Editing an antibody against ribosomal protein bL17

The target is bacterial bL17, a protein of the large ribosomal subunit, and the binder is an antibody Fv. Nothing here is measured: the structures are computed, and each effect on binding is a judgment drawn from a modelled interface.

Target: MRHRKAGRKFGRRTNPRKNLFRNLAVSLILHERMTTTLAKAKTIQPIVERLVTLAREDTDHHRRLAWAQLGDQRAVAKLFDVIAPRFVGQPGGYTRIYRIGQRRGDGAPLALIEFVA

Starting design: VH: DVQLQESGPSLVKPSQTLSLTCSVTGDSVKSYDWSWIRKFPGNRLEYMGFVNRRGSATYNPSLKSRISITRDTSKNQYYLDLNSVTTEDTATYYCANFLGVYWGQGTLVTVSA VL: DIVLTQSPATLSVTPGNSVSLSCRASQSVSKSLHWYQQKSHESPRLLIKYVSQRVSGIPSRFSGSGSGTDFTLSINSVETEDFGMYFCQQFFDMTPTFGGGTKLEIK

In silico complex, binder last:
């Protein structure tokens, strides 16, 4: 019986949902727009907007925090050097979600999420 | 208002280093990402690179082996150094902020023997 | 590198006529595209930011459109002060690039 290892492996397993949203946030930062389900777009929007707010002040500490969230050096570099400078003086509202229909098969609502500039 | 002014030599000999200064007034050099751009004879623009708000630079890959962009926050200036110049580096050099809102007047640099 | 191809290279126009200038990117740049005007002996001037956002002080005869890879600058009823060079620039990635420019000249 594999009883004693199951508990510890559960406690140390990466949360697949957190990896999904990390990957979606990286994709949005690198491509600046993407199509996904409405639920996923609404979940990643506050994550990405907090990252833009973090990147408005460029310090080593803030880059380490963004790295912890994104795990992608190209995304961190683009966030700080390219995206955040666009929003100087703007305290929020960096992205917008548009509803664009339903996914074939299960009917999940689809959305476009993009940076507003 | 933010104002930019380029300064440096107008004539440089081949194989020497071209060094230009951009003086910033009206705001701190820490407030923006800052660029160097040049215009060749024949009206072609080339983006040379930028220095970010931390003072770290990113360069056009075609220039990476011979370009340096730096800044001095105490003088409120940032700089271009372009090593080993040739006549192909003859251009009007501009400083500008990264988003292209503020530009210097430009300075013509001629590279000739 | 993202290559921006502007066409035509030269556009001759009589004042009062309207024109459209093209900029095509070698890959998508989303909305991260600017238009500049440069007159003789002057620095570039930002006209349109983020494809379609006219900068404060720019006359309403200038407008921009497009997305992704294909972009257009339109000038309604060209005035004599509009002659000069026009450049598109992308800043989608860490290595911004300019288009080759379009010279707008009097016919």
């Amino acid at each position: 019986m594999r009883h004693r290892k199951a508990g510890r492996k559960f406690g140390r397993r990466t949360n697949p949902r957190k990896n999904l949203f990390r990957n979606l946030a990286v994709s949005l930062i690198l491509h600046e727009r993407m199509t996904t389900t409405l639920a996923k777009a609404k979940t990643i929007q506050p994550i990405v907007e907090r990252l833009v707010t973090l990147a408005r002040e460029d310090t080593d500490h803030h880059r380490r925090l963004a790295w912890a969230q994104l795990g992608d050096q190209r995304a961190v570099a683009k966030l700080f050097d390219v995206i955040a400078p666009r929003f100087v003086g703007q305290p929020g509202g960096y992205t917008r979600i548009y509803r664009i229909g339903q996914r074939r098969g299960d009917g999940a609502p689809l959305a476009l999420i993009e940076f507003v500039a | 208002d933010v104002q930019l002014q380029e300064s440096g030599p107008s004539l440089v000999k081949p194989s020497q280093t071209l060094s230009l200064t951009c003086s910033v007034t009206g705001d701190s050099v820490k407030s923006y990402d800052w660029s160097w751009i040049r215009k060749f004879p024949g009206n072609r623009l080339e983006y040379m690179g930028f220095v970010n708000r931390r003072g770290s630079a990113t360069y056009n890959p075609s220039l990476k082996s011979r370009i340096s962009i730096t800044r001095d926050t105490s003088k409120n200036q940032y700089y271009l150094d372009l090593n080993s110049v040739t006549t192909e580096d003859t251009a009007t050099y501009y400083c500008a902020n990264f988003l292209g809102v503020y530009w210097g007047q430009g300075t013509l640099v001629t590279v000739s023997a | 590198d993202i290559v921006l191809t502007q066409s035509p290279a030269t556009l001759s126009v009589t004042p009062g006529n309207s024109v459209s200038l093209s900029c095509r990117a070698s890959q998508s740049v989303s909305k991260s595209l600017h238009w500049y005007q440069q007159k003789s002996h002057e620095s570039p001037r930002l006209l349109i930011k983020y494809v379609s956002q006219r900068v404060s002080g720019i006359p309403s005869r200038f407008s921009g459109s497009g997305s992704g890879t294909d972009f257009t600058l339109s000038i309604n009823s060209v005035e004599t002060e509009d002659f000069g060079m026009y450049f598109c620039q992308q800043f989608f990635d860490m290595t911004p690039t300019f288009g080759g420019g379009t010279k707008l000249e009097i016919k």

Binder residues carry H: or L: for the heavy or light chain, and target residues have no prefix. Numbering runs sequentially along each chain.

The starting design sits across a largely helical surface. CDR-H2 reaches from Asp81 to the region around Asp58 and Asp60, while CDR-H3 meets Val82 and Arg86. The light chain covers His31, Glu32, Ala77, Lys78 and Arg86, and extends to Glu114 and Ala117. Each design below is made from, and compared with, the incumbent, meaning the best design so far.

1. L:Met94, in CDR-L3, rests against Ala77 and Asp81. If L:M94L were the only difference from the incumbent, would predicted binding remain the same? Yes, about the same. Leucine keeps both contacts and adds Val82, while L:Phe91 loses touch with Arg86. Either hydrophobic side chain seems to suit this helix face. The starting design stays the incumbent.

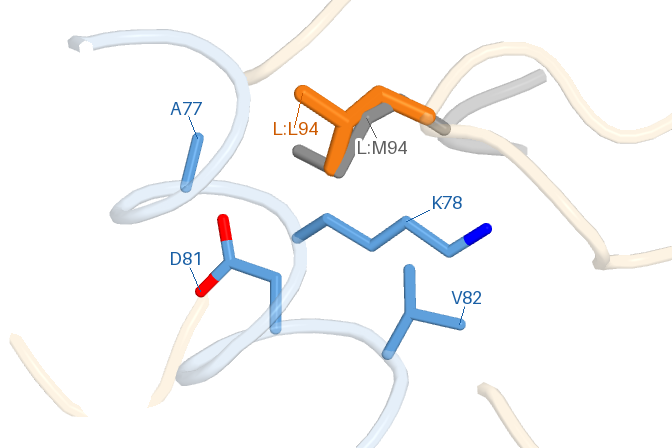
L:M94L beside Ala77, Asp81 and Val82, with the old side chain gray, the new one orange and target residues blue. Throughout, dashed lines are the polar contacts of just the one model drawn; the text counts only contacts that most of the models share.

2. H:Asn52 hydrogen-bonds to Asp81, and L:Tyr50 lies against Arg86 and Ala117. Weaker or stronger: the binder with H:N52S/L:Y50W? Much weaker, by prediction, and no reliable binding arrangement emerges. Serine may be too short for the hydrogen bond, or tryptophan too bulky for its site, but the two effects cannot be separated.

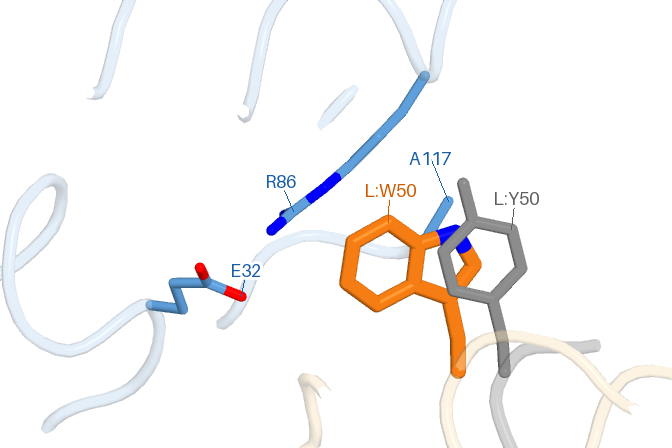
L:Y50W with Glu32, Arg86 and Ala117.

3. In CDR-L3, L:Phe91 contacts Arg86, while L:Phe92 leans on His31 and Glu32 and hydrogen-bonds through its backbone to Lys78. Is the L:F91L/L:F92D variant a weaker or stronger partner? Weaker, the prediction suggests. The leucine only grazes Val82 and Arg86. The aspartate keeps the backbone bond and forms a salt bridge with Lys78, but gives up the ring's contacts and brings negative charge close to Glu32. Those costs may outweigh the new bridge.

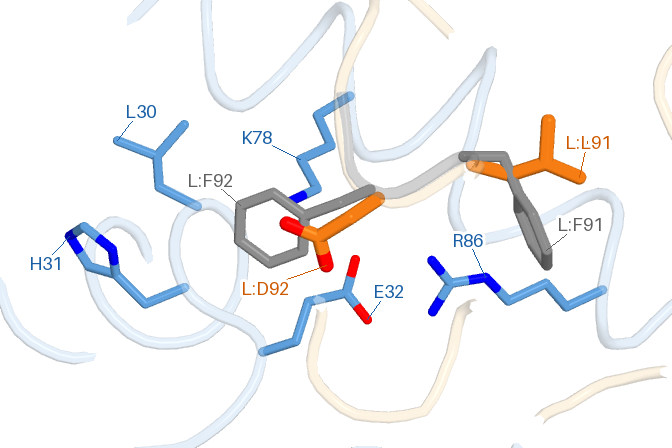
L:F91L/L:F92D with His31, Glu32, Lys78 and Arg86.

4. H:Arg54 forms salt bridges with Asp58 and Asp60, despite lying against the like-charged Arg63, and L:Tyr50 covers Arg86 and Ala117. How does H:R54G/L:Y50F bind compared with the incumbent? It is predicted to bind far more weakly, with no dependable placement on the target. Phenylalanine drops only a hydroxyl, whereas glycine drops a whole charged side chain, making position 54 the likelier cause.

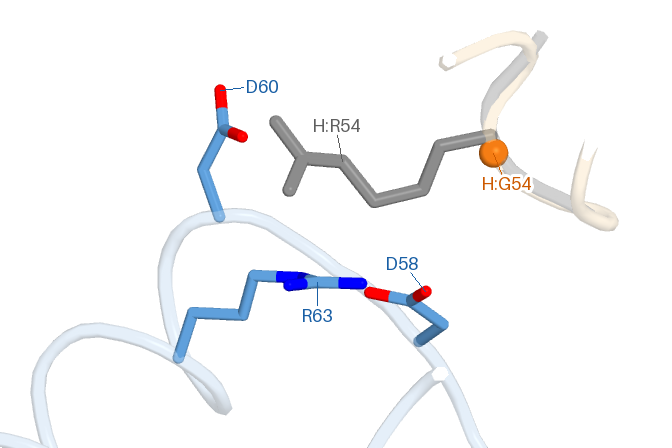
H:R54G, laid onto the earlier design's pose, with Asp58, Asp60 and Arg63.

5. H:Arg53 hydrogen-bonds to the backbone of Ala55, Arg56 and Phe80, and L:Ser32 bonds to the target's Glu32 and Arg86. What does H:R53K/L:S32W do to predicted affinity? It lowers it sharply, leaving the complex uncertain. Lysine keeps the charge but lacks arginine's broad array of hydrogen-bond donors, and tryptophan may crowd a small polar site. Either could be responsible.

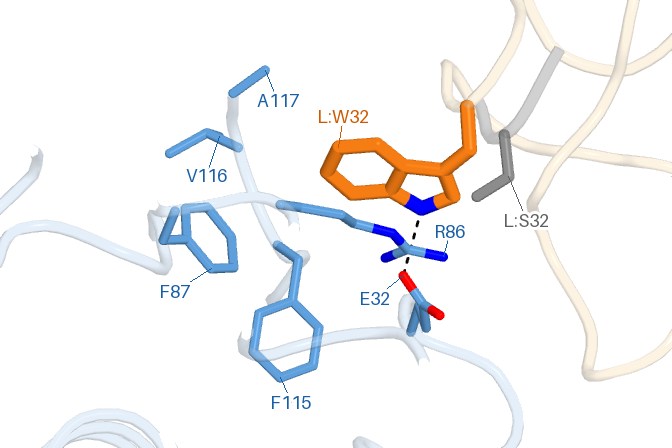
L:S32W with Glu32, Arg86, Phe87 and Ala117.

6. L:Ser32 links Glu32 and Arg86, and L:Met94 touches Ala77 and Asp81. If L:S32E/L:M94W were the only difference, would predicted binding hold steady? No, it would fall steeply, and the model cannot place the binder with confidence. A glutamate could pair with Arg86 but might be repelled by the target's Glu32, and tryptophan may overfill a space that accepts methionine or leucine.

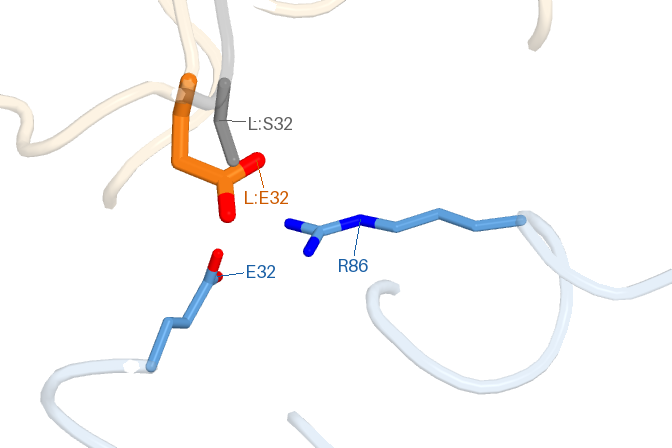
L:S32E, laid onto the earlier design's pose, with Glu32 and Arg86.

7. The target's Glu32 meets both the hydroxyl of L:Ser32 and the ring of L:Phe92, which also touches His31 and bonds through its backbone to Lys78. Weaker or stronger with L:S32N/L:F92P? Far weaker in the model, with no trustworthy structure to inspect. Proline removes the ring and constrains the backbone, while asparagine is larger than serine. Each replacement tried for L:Ser32 adds bulk, so space may be tight, though none comes alone.

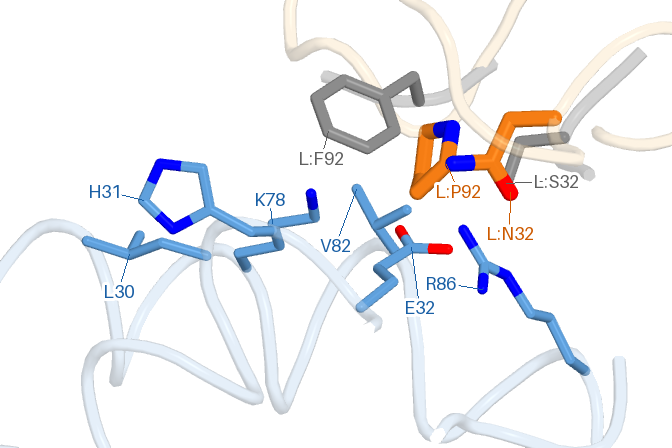
L:S32N/L:F92P, laid onto the earlier design's pose, with His31, Glu32, Lys78 and Arg86.

8. Side by side in CDR-H2, H:Asn52 holds Asp81 and H:Arg53 holds the backbone of Ala55, Arg56 and Phe80. Is H:N52G/H:R53S a weaker or stronger partner? Much weaker, it appears from the prediction, and its position is unresolved. Glycine and serine probably cannot reach these partners, so the loop would lose neighboring anchors together.

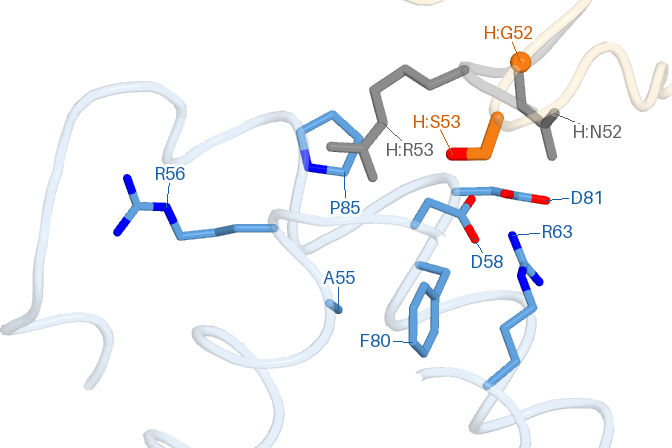
H:N52G/H:R53S, laid onto the earlier design's pose, with Ala55, Arg56, Phe80 and Asp81.

9. H:Arg54 pairs with Asp58 and Asp60, and L:Tyr50 spreads over Arg86 and Ala117. How does H:R54W/L:Y50V compare with the incumbent? It is expected to bind far more weakly, without a convincing docked arrangement. Tryptophan offers size but no charge to the aspartates, and valine offers Arg86 less surface than a ring does. Both may contribute.

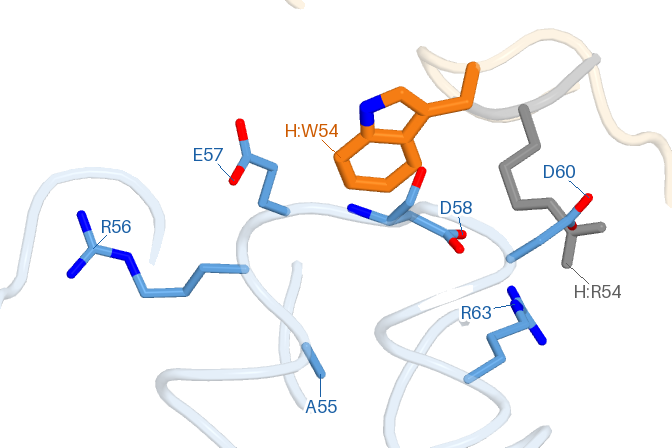
H:R54W, laid onto the earlier design's pose, with Asp58, Asp60 and Arg63.

10. The same two residues, H:Arg54 by the aspartates and L:Tyr50 by Arg86 and Ala117, change again. What does H:R54W/L:Y50Q do to computed affinity? It lowers it greatly, and the binding geometry is again doubtful. A polar side chain at light position 50 brings no rescue, which is consistent with the lost arginine being the shared problem, without proving it.

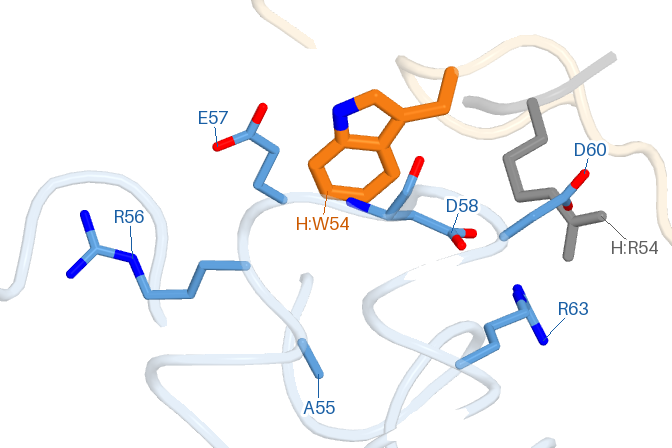
H:R54W with Asp58, Asp60 and Arg63.

11. H:Thr58, in CDR-H2, has no lasting target contact, and H:Leu99, in CDR-H3, presses on Arg86. With H:T58V/H:L99Q as the only difference, would predicted binding stay the same? No, it would increase. The valine just brushes Asp81, the glutamine lightly touches Pro85 and Arg86, and L:Phe91 loses its Arg86 contact. Glutamine may suit the charged surroundings better than leucine, but these faint contacts do not explain the gain or assign it to either edit. This design becomes the incumbent.

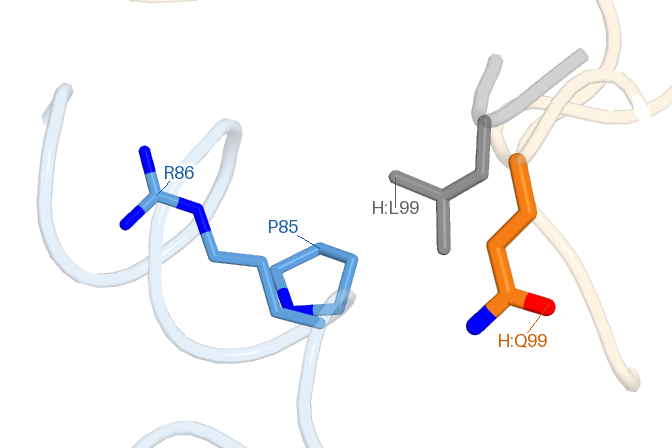
H:L99Q with Pro85 and Arg86.

12. In the new incumbent, H:Arg54 lies against Asp58, Thr59 and Arg63 and forms a salt bridge with Asp60. Weaker or stronger: the binder with H:R54Y? Far weaker, as predicted, with no settled fit. Here the position is tested alone. Glycine, tryptophan and tyrosine all lack positive charge, so pairing with this acidic patch probably matters more than escaping repulsion from Arg63.

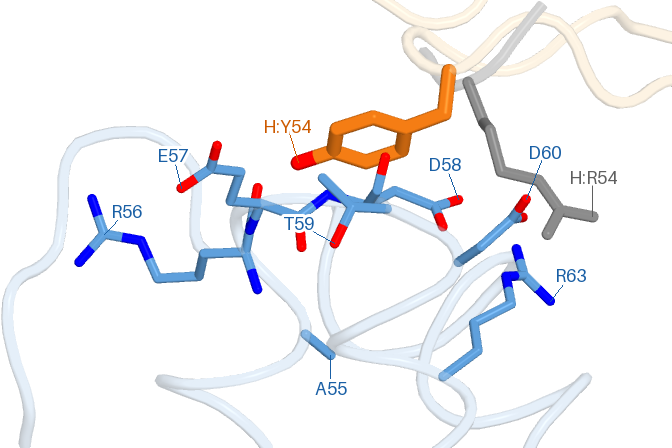
H:R54Y, laid onto the earlier design's pose, with Asp58, Thr59, Asp60 and Arg63.

13. H:Phe50 sits against Asp81, and L:Tyr50 against Arg86 and Ala117. Is H:F50Y/L:Y50F a weaker or stronger partner? Apparently neither, according to the model. Both rings keep their contacts, suggesting that the ring matters more than the hydroxyl at each site. This also points to H:R54G as the trouble in design 4. The incumbent is unchanged.

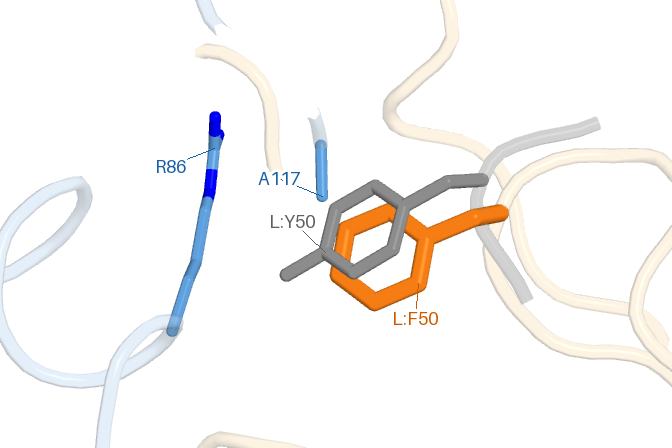
L:Y50F with Arg86 and Ala117.

14. L:Phe91 now contacts Val82, and L:Met94 still meets Ala77 and Asp81. How does L:F91L/L:M94L bind compared with the incumbent? It is predicted to bind more tightly. L:Leu91 only skims Val82, while L:Leu94 reaches it and keeps Ala77 and Asp81. The two leucines may fit this helix better together. L:M94L alone made little difference, but on another background, so the credit stays with the pair. Both edits are carried forward.

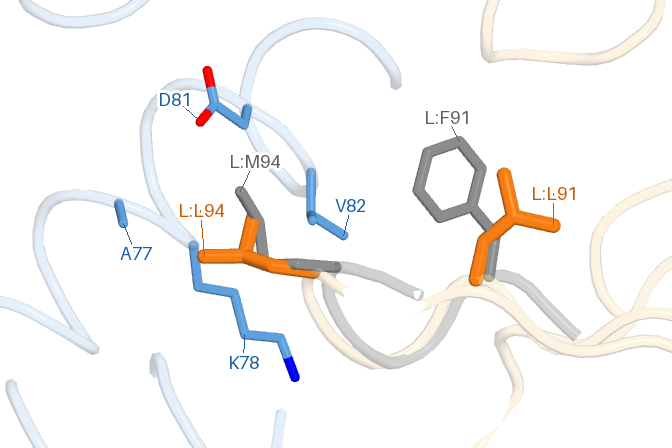
L:F91L/L:M94L with Ala77, Asp81 and Val82.

15. H:Asp33, in CDR-H1, lies close to Asp81, which shares its negative charge. What does H:D33S do to predicted affinity? It raises it. The serine makes no persistent target contact, so the gain probably comes from removing repulsion beside an aspartate that several binder residues engage. This design takes over as the incumbent.

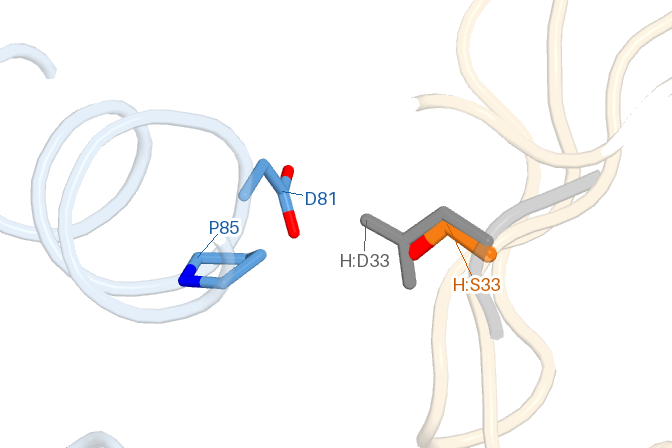
H:D33S with Asp81 and Pro85.

16. L:Phe92 still covers His31 and Glu32 and bonds through its backbone to Lys78. If L:F92V were the only change, would predicted binding remain the same? No, it would decrease. Valine keeps the backbone bond but loses both ring contacts, and added contact between H:Asn52 and Asp81 does not compensate. The weaker designs with aspartate and proline here also fit a need for a broad side chain.

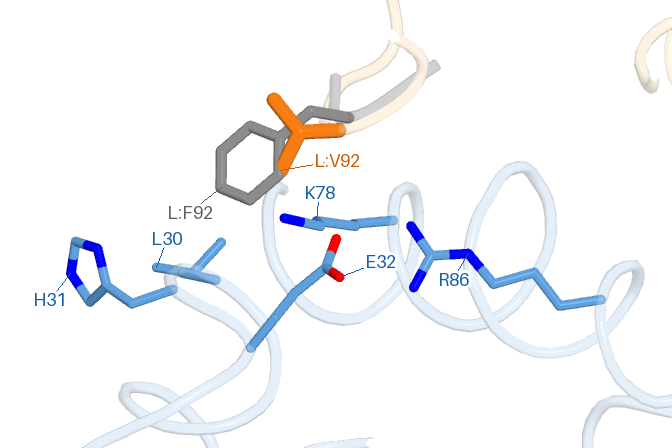
L:F92V with His31, Glu32 and Lys78.

17. In CDR-L1, L:Ser30 lightly touches His31 and Glu32, and L:Lys31 forms a salt bridge with Glu114. Weaker or stronger with L:S30A/L:K31H? Neither, by prediction. The alanine grazes His31, Glu32 and Arg33, and the histidine only brushes Arg33 and Glu114. The salt bridge disappears at little apparent cost, perhaps because it is exposed to water. The incumbent stays.

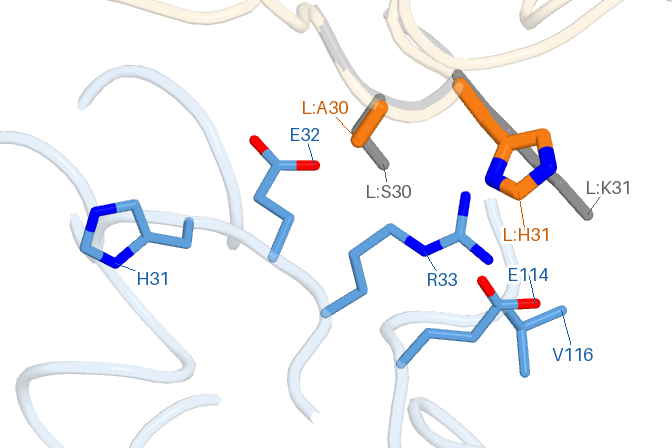
L:S30A/L:K31H with His31, Glu32, Arg33 and Glu114.

The best overall is design 15, which carries H:D33S/H:T58V/H:L99Q/L:F91L/L:M94L. It is predicted to bind far better than the starting design, with a confidently modelled interface.

Final design: VH: DVQLQESGPSLVKPSQTLSLTCSVTGDSVKSYSWSWIRKFPGNRLEYMGFVNRRGSAVYNPSLKSRISITRDTSKNQYYLDLNSVTTEDTATYYCANFQGVYWGQGTLVTVSA VL: DIVLTQSPATLSVTPGNSVSLSCRASQSVSKSLHWYQQKSHESPRLLIKYVSQRVSGIPSRFSGSGSGTDFTLSINSVETEDFGMYFCQQLFDLTPTFGGGTKLEIK

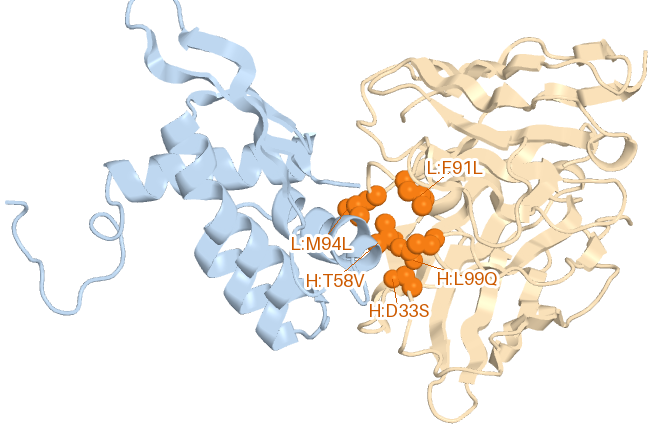
The whole final complex, with the target pale blue, the binder pale orange and side chains that differ from the start as orange spheres.

What does this target want from a binder? The predictions favor arginine at H:54 for the acidic patch around Asp58 and Asp60, and a broad ring at L:92 over His31 and Glu32. Single edits support both. They also favor keeping H:Arg53 for its backbone hydrogen bonds, H:Asn52 for Asp81 and the small L:Ser32 for Arg86, though these change only in pairs. Phenylalanine or tyrosine appears acceptable at both H:50 and L:50.

Along the helix bearing Ala77, Asp81 and Val82, the predictions favor leucines at L:91 and L:94 together and a neutral residue at H:33. H:Phe98 covers Val82 but is never varied, and H:Val58 and H:Gln99 are favored as a pair. The salt bridge to Glu114 looks dispensable. The changes to avoid, as modelled, are removing the CDR-H2 arginines, shrinking L:Phe92, enlarging L:Ser32, and placing negative charge beside the target's Asp81 or Glu32.